# Editing a minibinder against a Coriobacteriales histidine phosphatase family protein

The starting design was a helical minibinder of 94 residues, set against a histidine phosphatase family protein from Coriobacteriales. All structures here were computed, and every statement about binding is a prediction from a modeled interface, not a measurement.

Target sequence: MSEVLFMRHPETLGNTAHLFSGRRNVELSDRGALQCARAVRALVDWRPDRILTSPLVRCRSIAFGAALCLGIEPEVEERLVEIDFGALEGLTAAEGRERGLAFPWPVGPDGRSRPAPGAESFEHLMGRAADFLEDARGFGGRVACVTHGGMTRALLGAAYGMEVDRFWDMAIGNVSSQIFVGDGSSRLMVSAMGLTPEEVATRGRARTALEKEENQ

Starting binder: MKLSKKQIKFAKFLAKIAEKYSGNDLESEKKFLKYMAKNKKEYLKELKENIEGFTNEEIIEIFIEFSKTSKGTSNAQILASYISIYFGIDFVAN

Predicted complex (target, then binder):
């Protein structure tokens, strides 16, 4: 039995300025810093056996904080990184339009997305999401993954066979979580969506008497 | 938000450890995690002495100042989160 939790990073200054952040490292907002602490508590209470994270700082902040508290080694997972926005990185949607760049990417009659220069296609994004979910079927236990809004959309899209032009219809909140479950032989399916950090914490395993004694 | 001199001094105390392992890169974070794992007991003792007498609201204000003073480094946020768990700091829910 596998439980795989996917949590979006906290609010950043890029989010508050409505910028396409992508692969850029951006600072947390004041609200994001508090969300990060709430998210770390949520993961500590959920008690994963493993913690995986996007390589980007805004995700590592949650994952490494939880790993420190739990005394486990966090794992950097490159497939969990955000969509590469290429030429749109650092721009607002309006600034992108002024340069003739659209997001979401246009999708042609052949079903293929047309990304901005240097950007990741929706097909490539969903492909690495599907690849990760295939491996995750065999993880076993509880695995927490800290990732991004675009990658979360792709994970959901891959799990349910969504068309790539429908990804961006979904709203994915900062520090919100989805839980995927499976028996190890079938594909992972969503058992919970849009959980707050506090709702994640309520799904946690009870502390053992031994753990309580260590705090005395 | 305007902090007292005492709150600012404590925020800078917290930042000193994170700045020692400065950077927003994986290598500095790994060094920081190893440092904390090895020095956890002594650090928590010193921290208890410094946090005593602050209200939850004051600690939240220090948390925000710590994040700003540390230029939003991952190690500062990691430390802030760890402290909040250990001391059971209650963040305002809205």
């Amino acid at each position: 039995m596998s439980e795989v939790l996917f949590m979006r990073h906290p609010e950043t200054l890029g989010n508050t300025a409505h910028l396409f952040s992508g692969r850029r490292n951006v600072e947390l907002s004041d609200r994001g810093a508090l969300q990060c602490a709430r998210a770390v508590r949520a993961l500590v209470d959920w008690r994963p056996d493993r913690i995986l994270t996007s390589p980007l700082v805004r995700c590592r902040s949650i994952a490494f904080g939880a790993a420190l508290c739990l005394g486990i080694e966090p794992e950097v997972e490159e497939r969990l990184v955000e969509i590469d926005f290429g030429a749109l990185e650092g721009l607002t949607a309006a600034e992108g339009r002024e340069r003739g760049l659209a997001f979401p990417w246009p999708v042609g009659p052949d079903g293929r997305s047309r990304p901005a220069p240097g950007a990741e296609s929706f097909e490539h994004l969903m492909g690495r999401a599907a690849d990760f979910l295939e491996d995750a079927r065999g993880f076993g236990g509880r695995v927490a993954c800290v990732t991004h809004g675009g990658m979360t959309r792709a994970l959901l899209g891959a799990a349910y066979g969504m068309e790539v032009d429908r990804f961006w219809d979904m709203a994915i909140g900062n520090v919100s979580s989805q839980i995927f479950v499976g028996d190890g032989s079938s594909r992972l399916m969503v058992s919970a969506m849009g959980l707050t950090p506090e709702e994640v914490a309520t799904r946690g395993r009870a502390r053992t008497a031994l753990e309580k004694e260590e705090n005395q | 938000m305007k902090l007292s001199k005492k709150q600012i001094k404590f925020a800078k105390f917290l930042a000193k450890i994170a700045e020692k392992y400065s950077g927003n890169d994986l290598e500095s974070e790994k060094k920081f995690l190893k440092y904390m794992a090895k020095n956890k007991k002594e650090y928590l003792k010193e921290l208890k002495e410094n946090i005593e007498g602050f209200t939850n609201e004051e600690i939240i204000e220090i948390f925000i100042e710590f994040s700003k003073t540390s230029k939003g480094t991952s190690n500062a946020q990691i430390l802030a989160s760890y402290i909040s768990i250990y001391f059971g700091i209650d963040f305002v829910a809205n």

The binder lay across two helical stretches of the target. Its helix 2 covered target Phe64 and Leu68, while its helix 3 rested on target Leu34. Its helix 4 spanned both stretches, touching target Ala33, Val40, Phe64 and Cys69, and led into a terminal loop beside target Arg41. Each variant was compared with the parent sequence, meaning the best design up to that point.

## Around target Leu68 and Cys69, and the binder's tail

When Met36→Asp was modeled in binder helix 2, the complex was destabilized. Both side chains touched target Leu68, but aspartate placed a charge against a hydrocarbon surface that methionine had covered with a flexible, nonpolar chain. The cost of stripping water from that charge may explain the loss. Binder Gln77 also lost its hydrogen bond to the backbone of target Ala33. Met36 stayed.

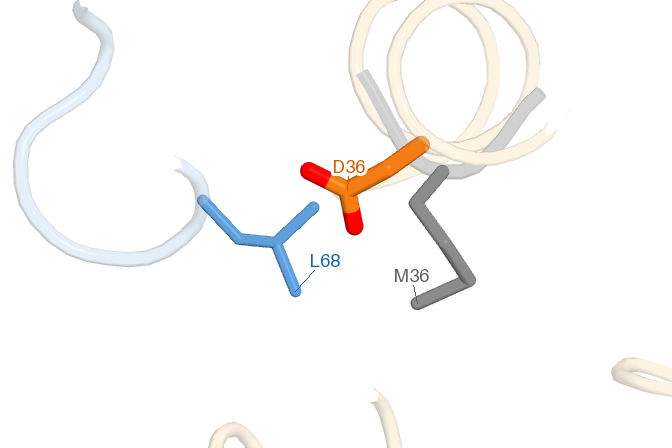
Met36→Asp beside target Leu68, with the old side chain in gray, the new one in orange and target residues in blue. In every panel, a dashed line is a polar contact in that particular model; a bond that most other predictions lack is treated as absent in the text.

Ile85→Val, in binder helix 4, brought a predicted gain. Isoleucine had packed against target Val40, Arg41 and Cys69, and valine kept these neighbors while adding Val44. Being one carbon smaller, it may have settled more comfortably into this largely nonpolar patch. The gain came even though binder Leu33 lost touch with target Leu68, and the backbones of binder Ser84 and Ile89 lost their hydrogen bonds to target Arg41. This variant became the parent sequence.

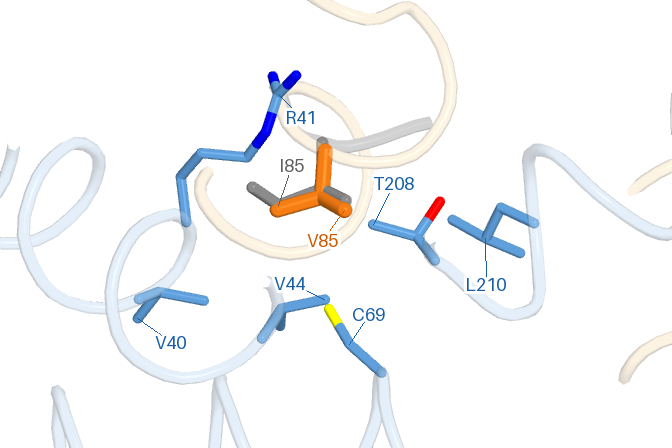
Ile85→Val among target Val40, Arg41, Val44 and Cys69.

The predicted effect of Ala93→Lys on binding was neutral. Neither residue made steady contact with the target from this spot in the binder's tail, so the added charge had no evident partner. The backbone of binder Ile89 regained its hydrogen bond to target Arg41, with no apparent benefit. The edit was set aside.

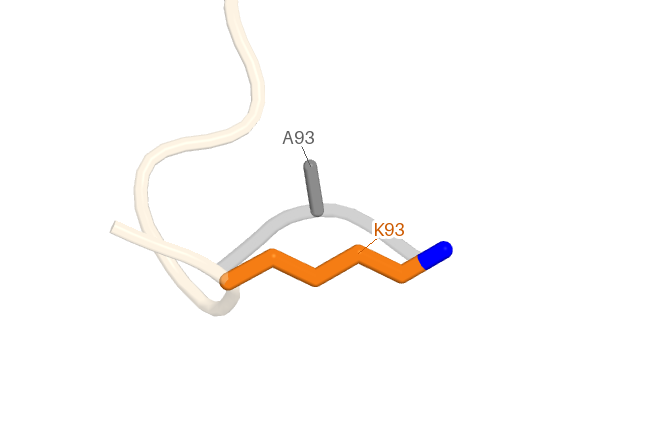
Ala93→Lys, with no target residue near enough to be drawn.

Following Tyr82→Phe in helix 4, the binder was predicted to hold the target about as strongly as before. Either ring lay against target Leu68 and Cys69, suggesting that the tyrosine hydroxyl contributed little. Binder Leu33 returned to target Leu68, and the bond between binder Ile89 and target Arg41 appeared here too. The parent sequence kept Tyr82.

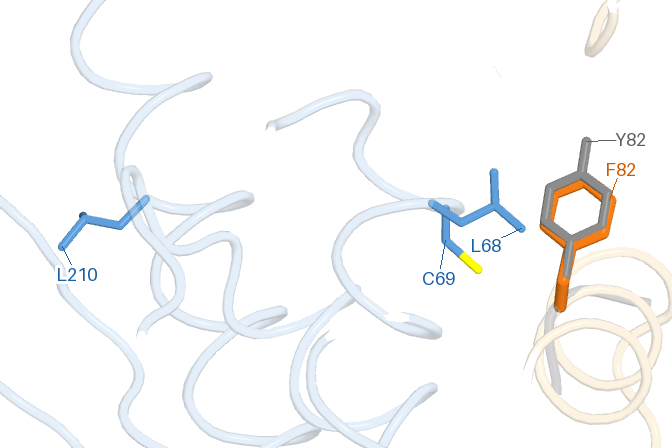
Tyr82→Phe near target Leu68, Cys69 and Leu210.

## Binder helix 4 near target Cys36

Ser81→Asn greatly weakened the predicted interaction. The small serine had sat against target Val40. Asparagine touched Cys36 as well, and binder Leu33 regained contact with target Leu68, but extra contacts need not mean a better fit. The larger polar amide probably crowded a tight space without finding a hydrogen-bond partner. Ser81 was retained.

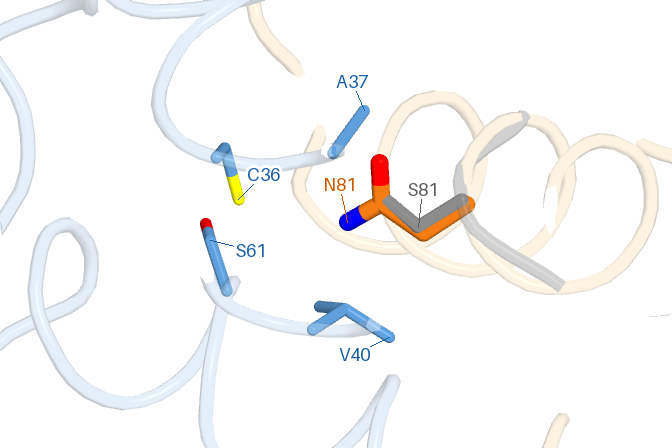
Ser81→Asn facing target Cys36, Ala37, Val40 and Ser61.

Given Gln77→Ile, the binder was expected to bind much as it already did. Glutamine had packed against target Leu28, Ala33 and Cys36 and formed a hydrogen bond to the Ala33 backbone. Isoleucine kept only Leu28 and Cys36. Its more hydrophobic surface may have offset the lost bond, but with no net gain the edit was dropped.

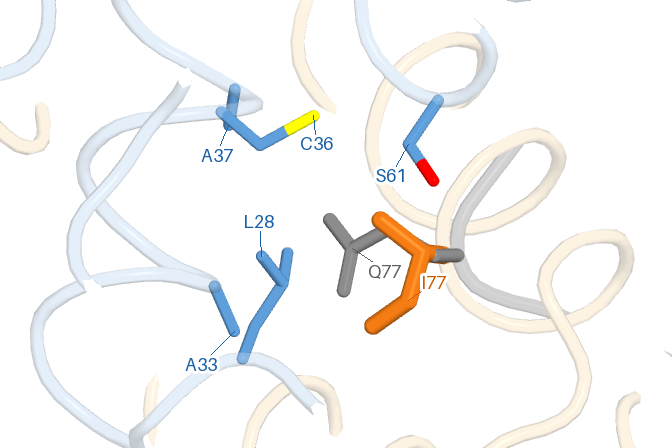
Gln77→Ile surrounded by target Leu28, Ala33, Cys36, Ala37 and Ser61.

Modeling Gln77→Tyr stabilized the complex. Tyrosine also gave up the hydrogen bond to target Ala33, but packed against Leu28, Ala33 and Ser61, leaving Cys36. New contacts formed elsewhere: binder Ile64 with target Asp30, binder Ser74 with target Ser61, and binder Ile78 with target Gly65. Since isoleucine had not helped, hydrophobicity alone was an unlikely explanation. The ring's breadth and reach may have seated the helix better. Tyr77 joined Val85 in the parent sequence.

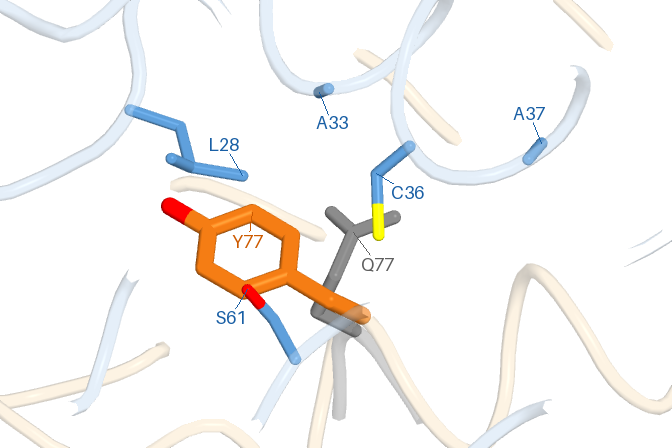
Gln77→Tyr amid target Leu28, Ala33, Cys36, Ala37 and Ser61.

## Binder helix 3 and the edge near target Arg41

The predicted verdict on Glu57→Asp, in binder helix 3, was neutral. The edit shortened the side chain while preserving its negative charge, and neither version had a steady partner on the target. Glu57 remained.

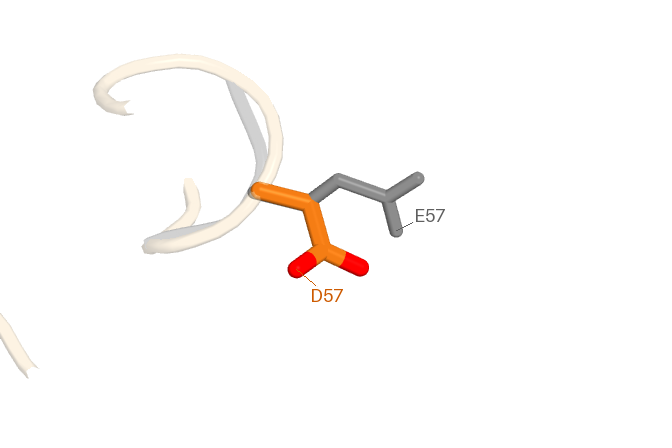
Glu57→Asp, with no target residue within drawing range.

Judged against the parent sequence, Ile89→Leu reduced predicted binding. In the binder's terminal loop, isoleucine had only grazed target Arg41, whereas leucine formed a backbone hydrogen bond to it. The contacts did not explain the loss, though the different branching might have altered how the loop packed within the binder. The edit was discarded.

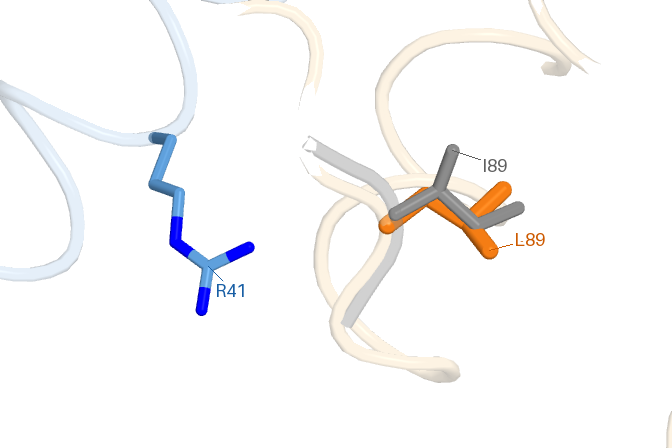
Ile89→Leu next to target Arg41.

After Val92→Pro, modeled binding was about as strong as before. Valine had brushed target Arg38, while proline lay against Leu34. Binder Asp90 gained a salt bridge to target Arg41, and binder Phe91 packed against target Arg38. Proline restricts the backbone and may have rearranged the tail, but the new contacts yielded no clear advantage, so Val92 stayed.

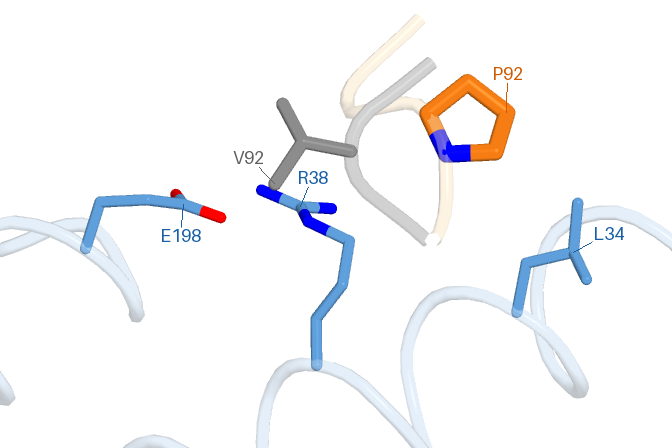
Val92→Pro near target Leu34, Arg38 and Glu198.

Val85→Gly sharply weakened the modeled interaction. Valine had rested on target Arg41 and Cys69 in the parent model, while glycine made only glancing contact with the whole patch. Binder Ser74 and Ile78 also lost their respective contacts with target Ser61 and Gly65. Binder Ser84 reached target Ala37 and the backbone of binder Gly88 bonded to target Arg41, without making up the loss.

Glycine probably left a cavity and may also have loosened the helix. Together with the isoleucine result, this suggested that the site needed filling, but only by a compact side chain. Val85 was kept.

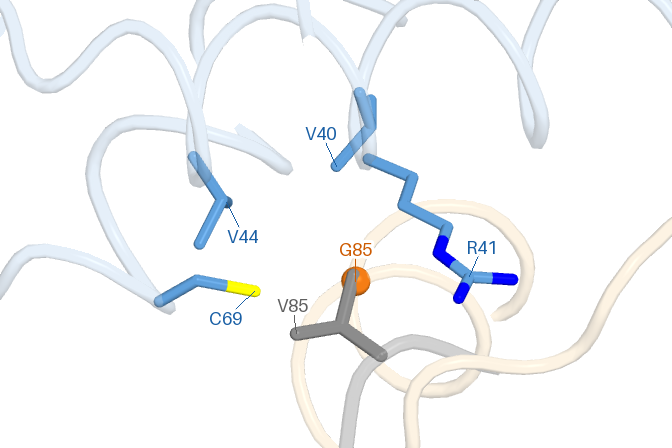
Val85→Gly opposite target Val40, Arg41, Val44 and Cys69.

## The target's Phe64 face and the interface rim

With Ile78→Leu in helix 4, the binder was expected to bind far worse. Isoleucine had covered target Phe64 and Gly65, but leucine touched only Phe64. These side chains are equal in size and differ in where they branch. Isoleucine, branching next to the backbone, seemed better shaped for the hollow that a glycine leaves on a helix surface. The parent sequence kept Ile78.

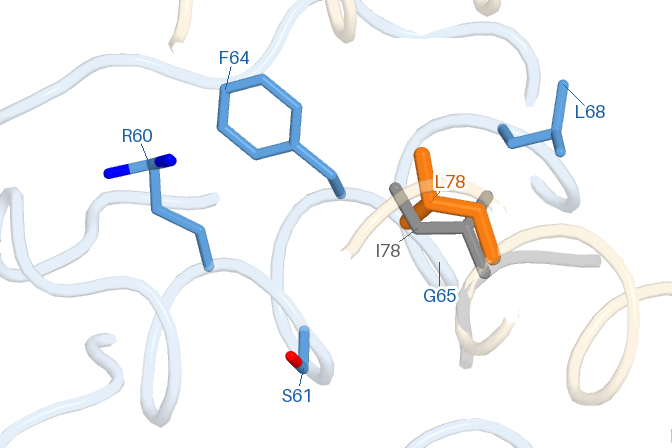
Ile78→Leu against target Arg60, Ser61, Phe64, Gly65 and Leu68.

When Gly88→Gln was modeled in the binder's terminal loop, the complex was essentially unaffected. Both residues merely skimmed target Arg41, so the added side chain apparently found room but little to hold. It was not carried forward.

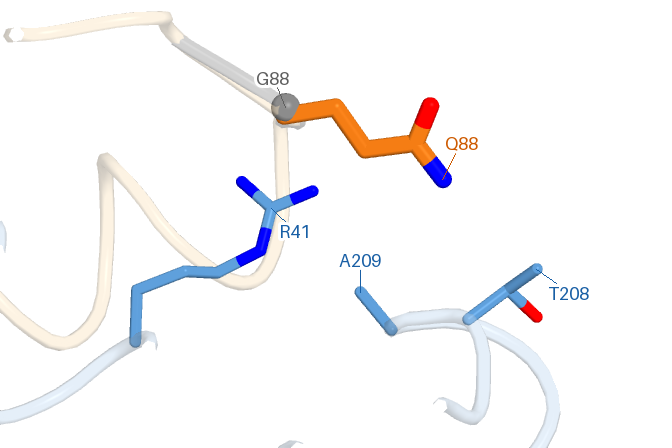
Gly88→Gln near target Arg41, Thr208 and Ala209.

Glu29→Ser, in binder helix 2, came out as a predicted gain. Glutamate had formed a salt bridge with target Arg60 and packed against Phe64. Serine replaced the bridge with a hydrogen bond and packed against both residues. The backbone of binder Asn24 gained hydrogen bonds to target Asn25 and Arg60, and that of binder Asp25 also bonded to Arg60.

The shorter side chain may have let the binder's neighboring loop approach more closely, exchanging a salt bridge for a better-fitted polar network. Ser29 entered the parent sequence.

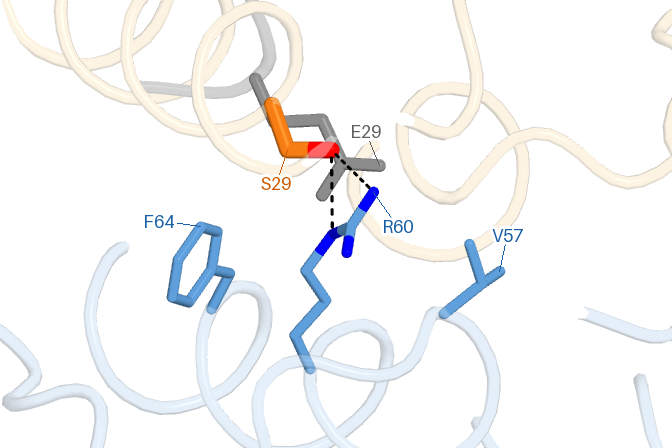
Glu29→Ser beside target Val57, Arg60 and Phe64.

The effect of Lys30→Arg on predicted binding was neutral. Both long, positively charged side chains lay against target Phe64 from helix 2, and arginine found no new partner. A hydrogen bond from binder Tyr77 to the backbone of target Leu28, present in the parent model, disappeared without a clear penalty. Lys30 was retained.

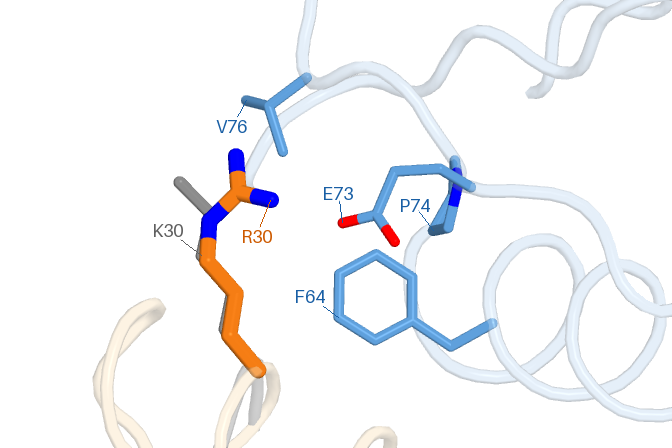
Lys30→Arg near target Phe64, Glu73, Pro74 and Val76.

## The assembled interface

The best design overall carried Glu29→Ser/Gln77→Tyr/Ile85→Val. It was predicted to bind far better than the starting design, and its interface was modeled with confidence.

Final binder: MKLSKKQIKFAKFLAKIAEKYSGNDLESSKKFLKYMAKNKKEYLKELKENIEGFTNEEIIEIFIEFSKTSKGTSNAYILASYISVYFGIDFVAN

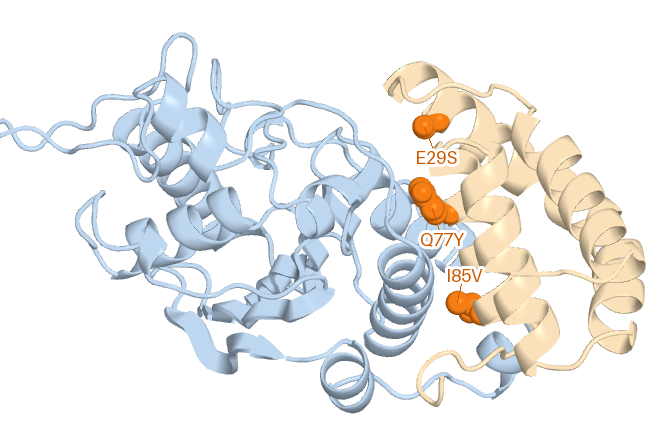
The whole final complex, with the target in pale blue, the binder in pale orange and the side chains that differ from the start as orange spheres.

The predictions favored a closely fitted binder helix 4. That meant a tyrosine at position 77 against target Leu28, Ala33 and Ser61, an isoleucine at 78 over target Phe64 and Gly65, a small serine at 81 facing target Val40, and a compact valine at 85 among target Val40, Arg41, Val44 and Cys69. Either aromatic ring tried at 82 served against target Leu68 and Cys69.

In binder helix 2, the models preferred nonpolar methionine at 36 over target Leu68, and a short hydrogen-bonding serine at 29 beside target Arg60. The edits tried at binder positions 30, 57, 88, 92 and 93 made little predicted difference.

The predictions argued against a negative charge at binder position 36, a larger amide at 81, removing the side chain at 85, and treating leucine as interchangeable with isoleucine at 78 or 89. They also gave little reason to pursue extra bonds to target Arg41, favoring side chains whose size and shape matched the surface beneath them.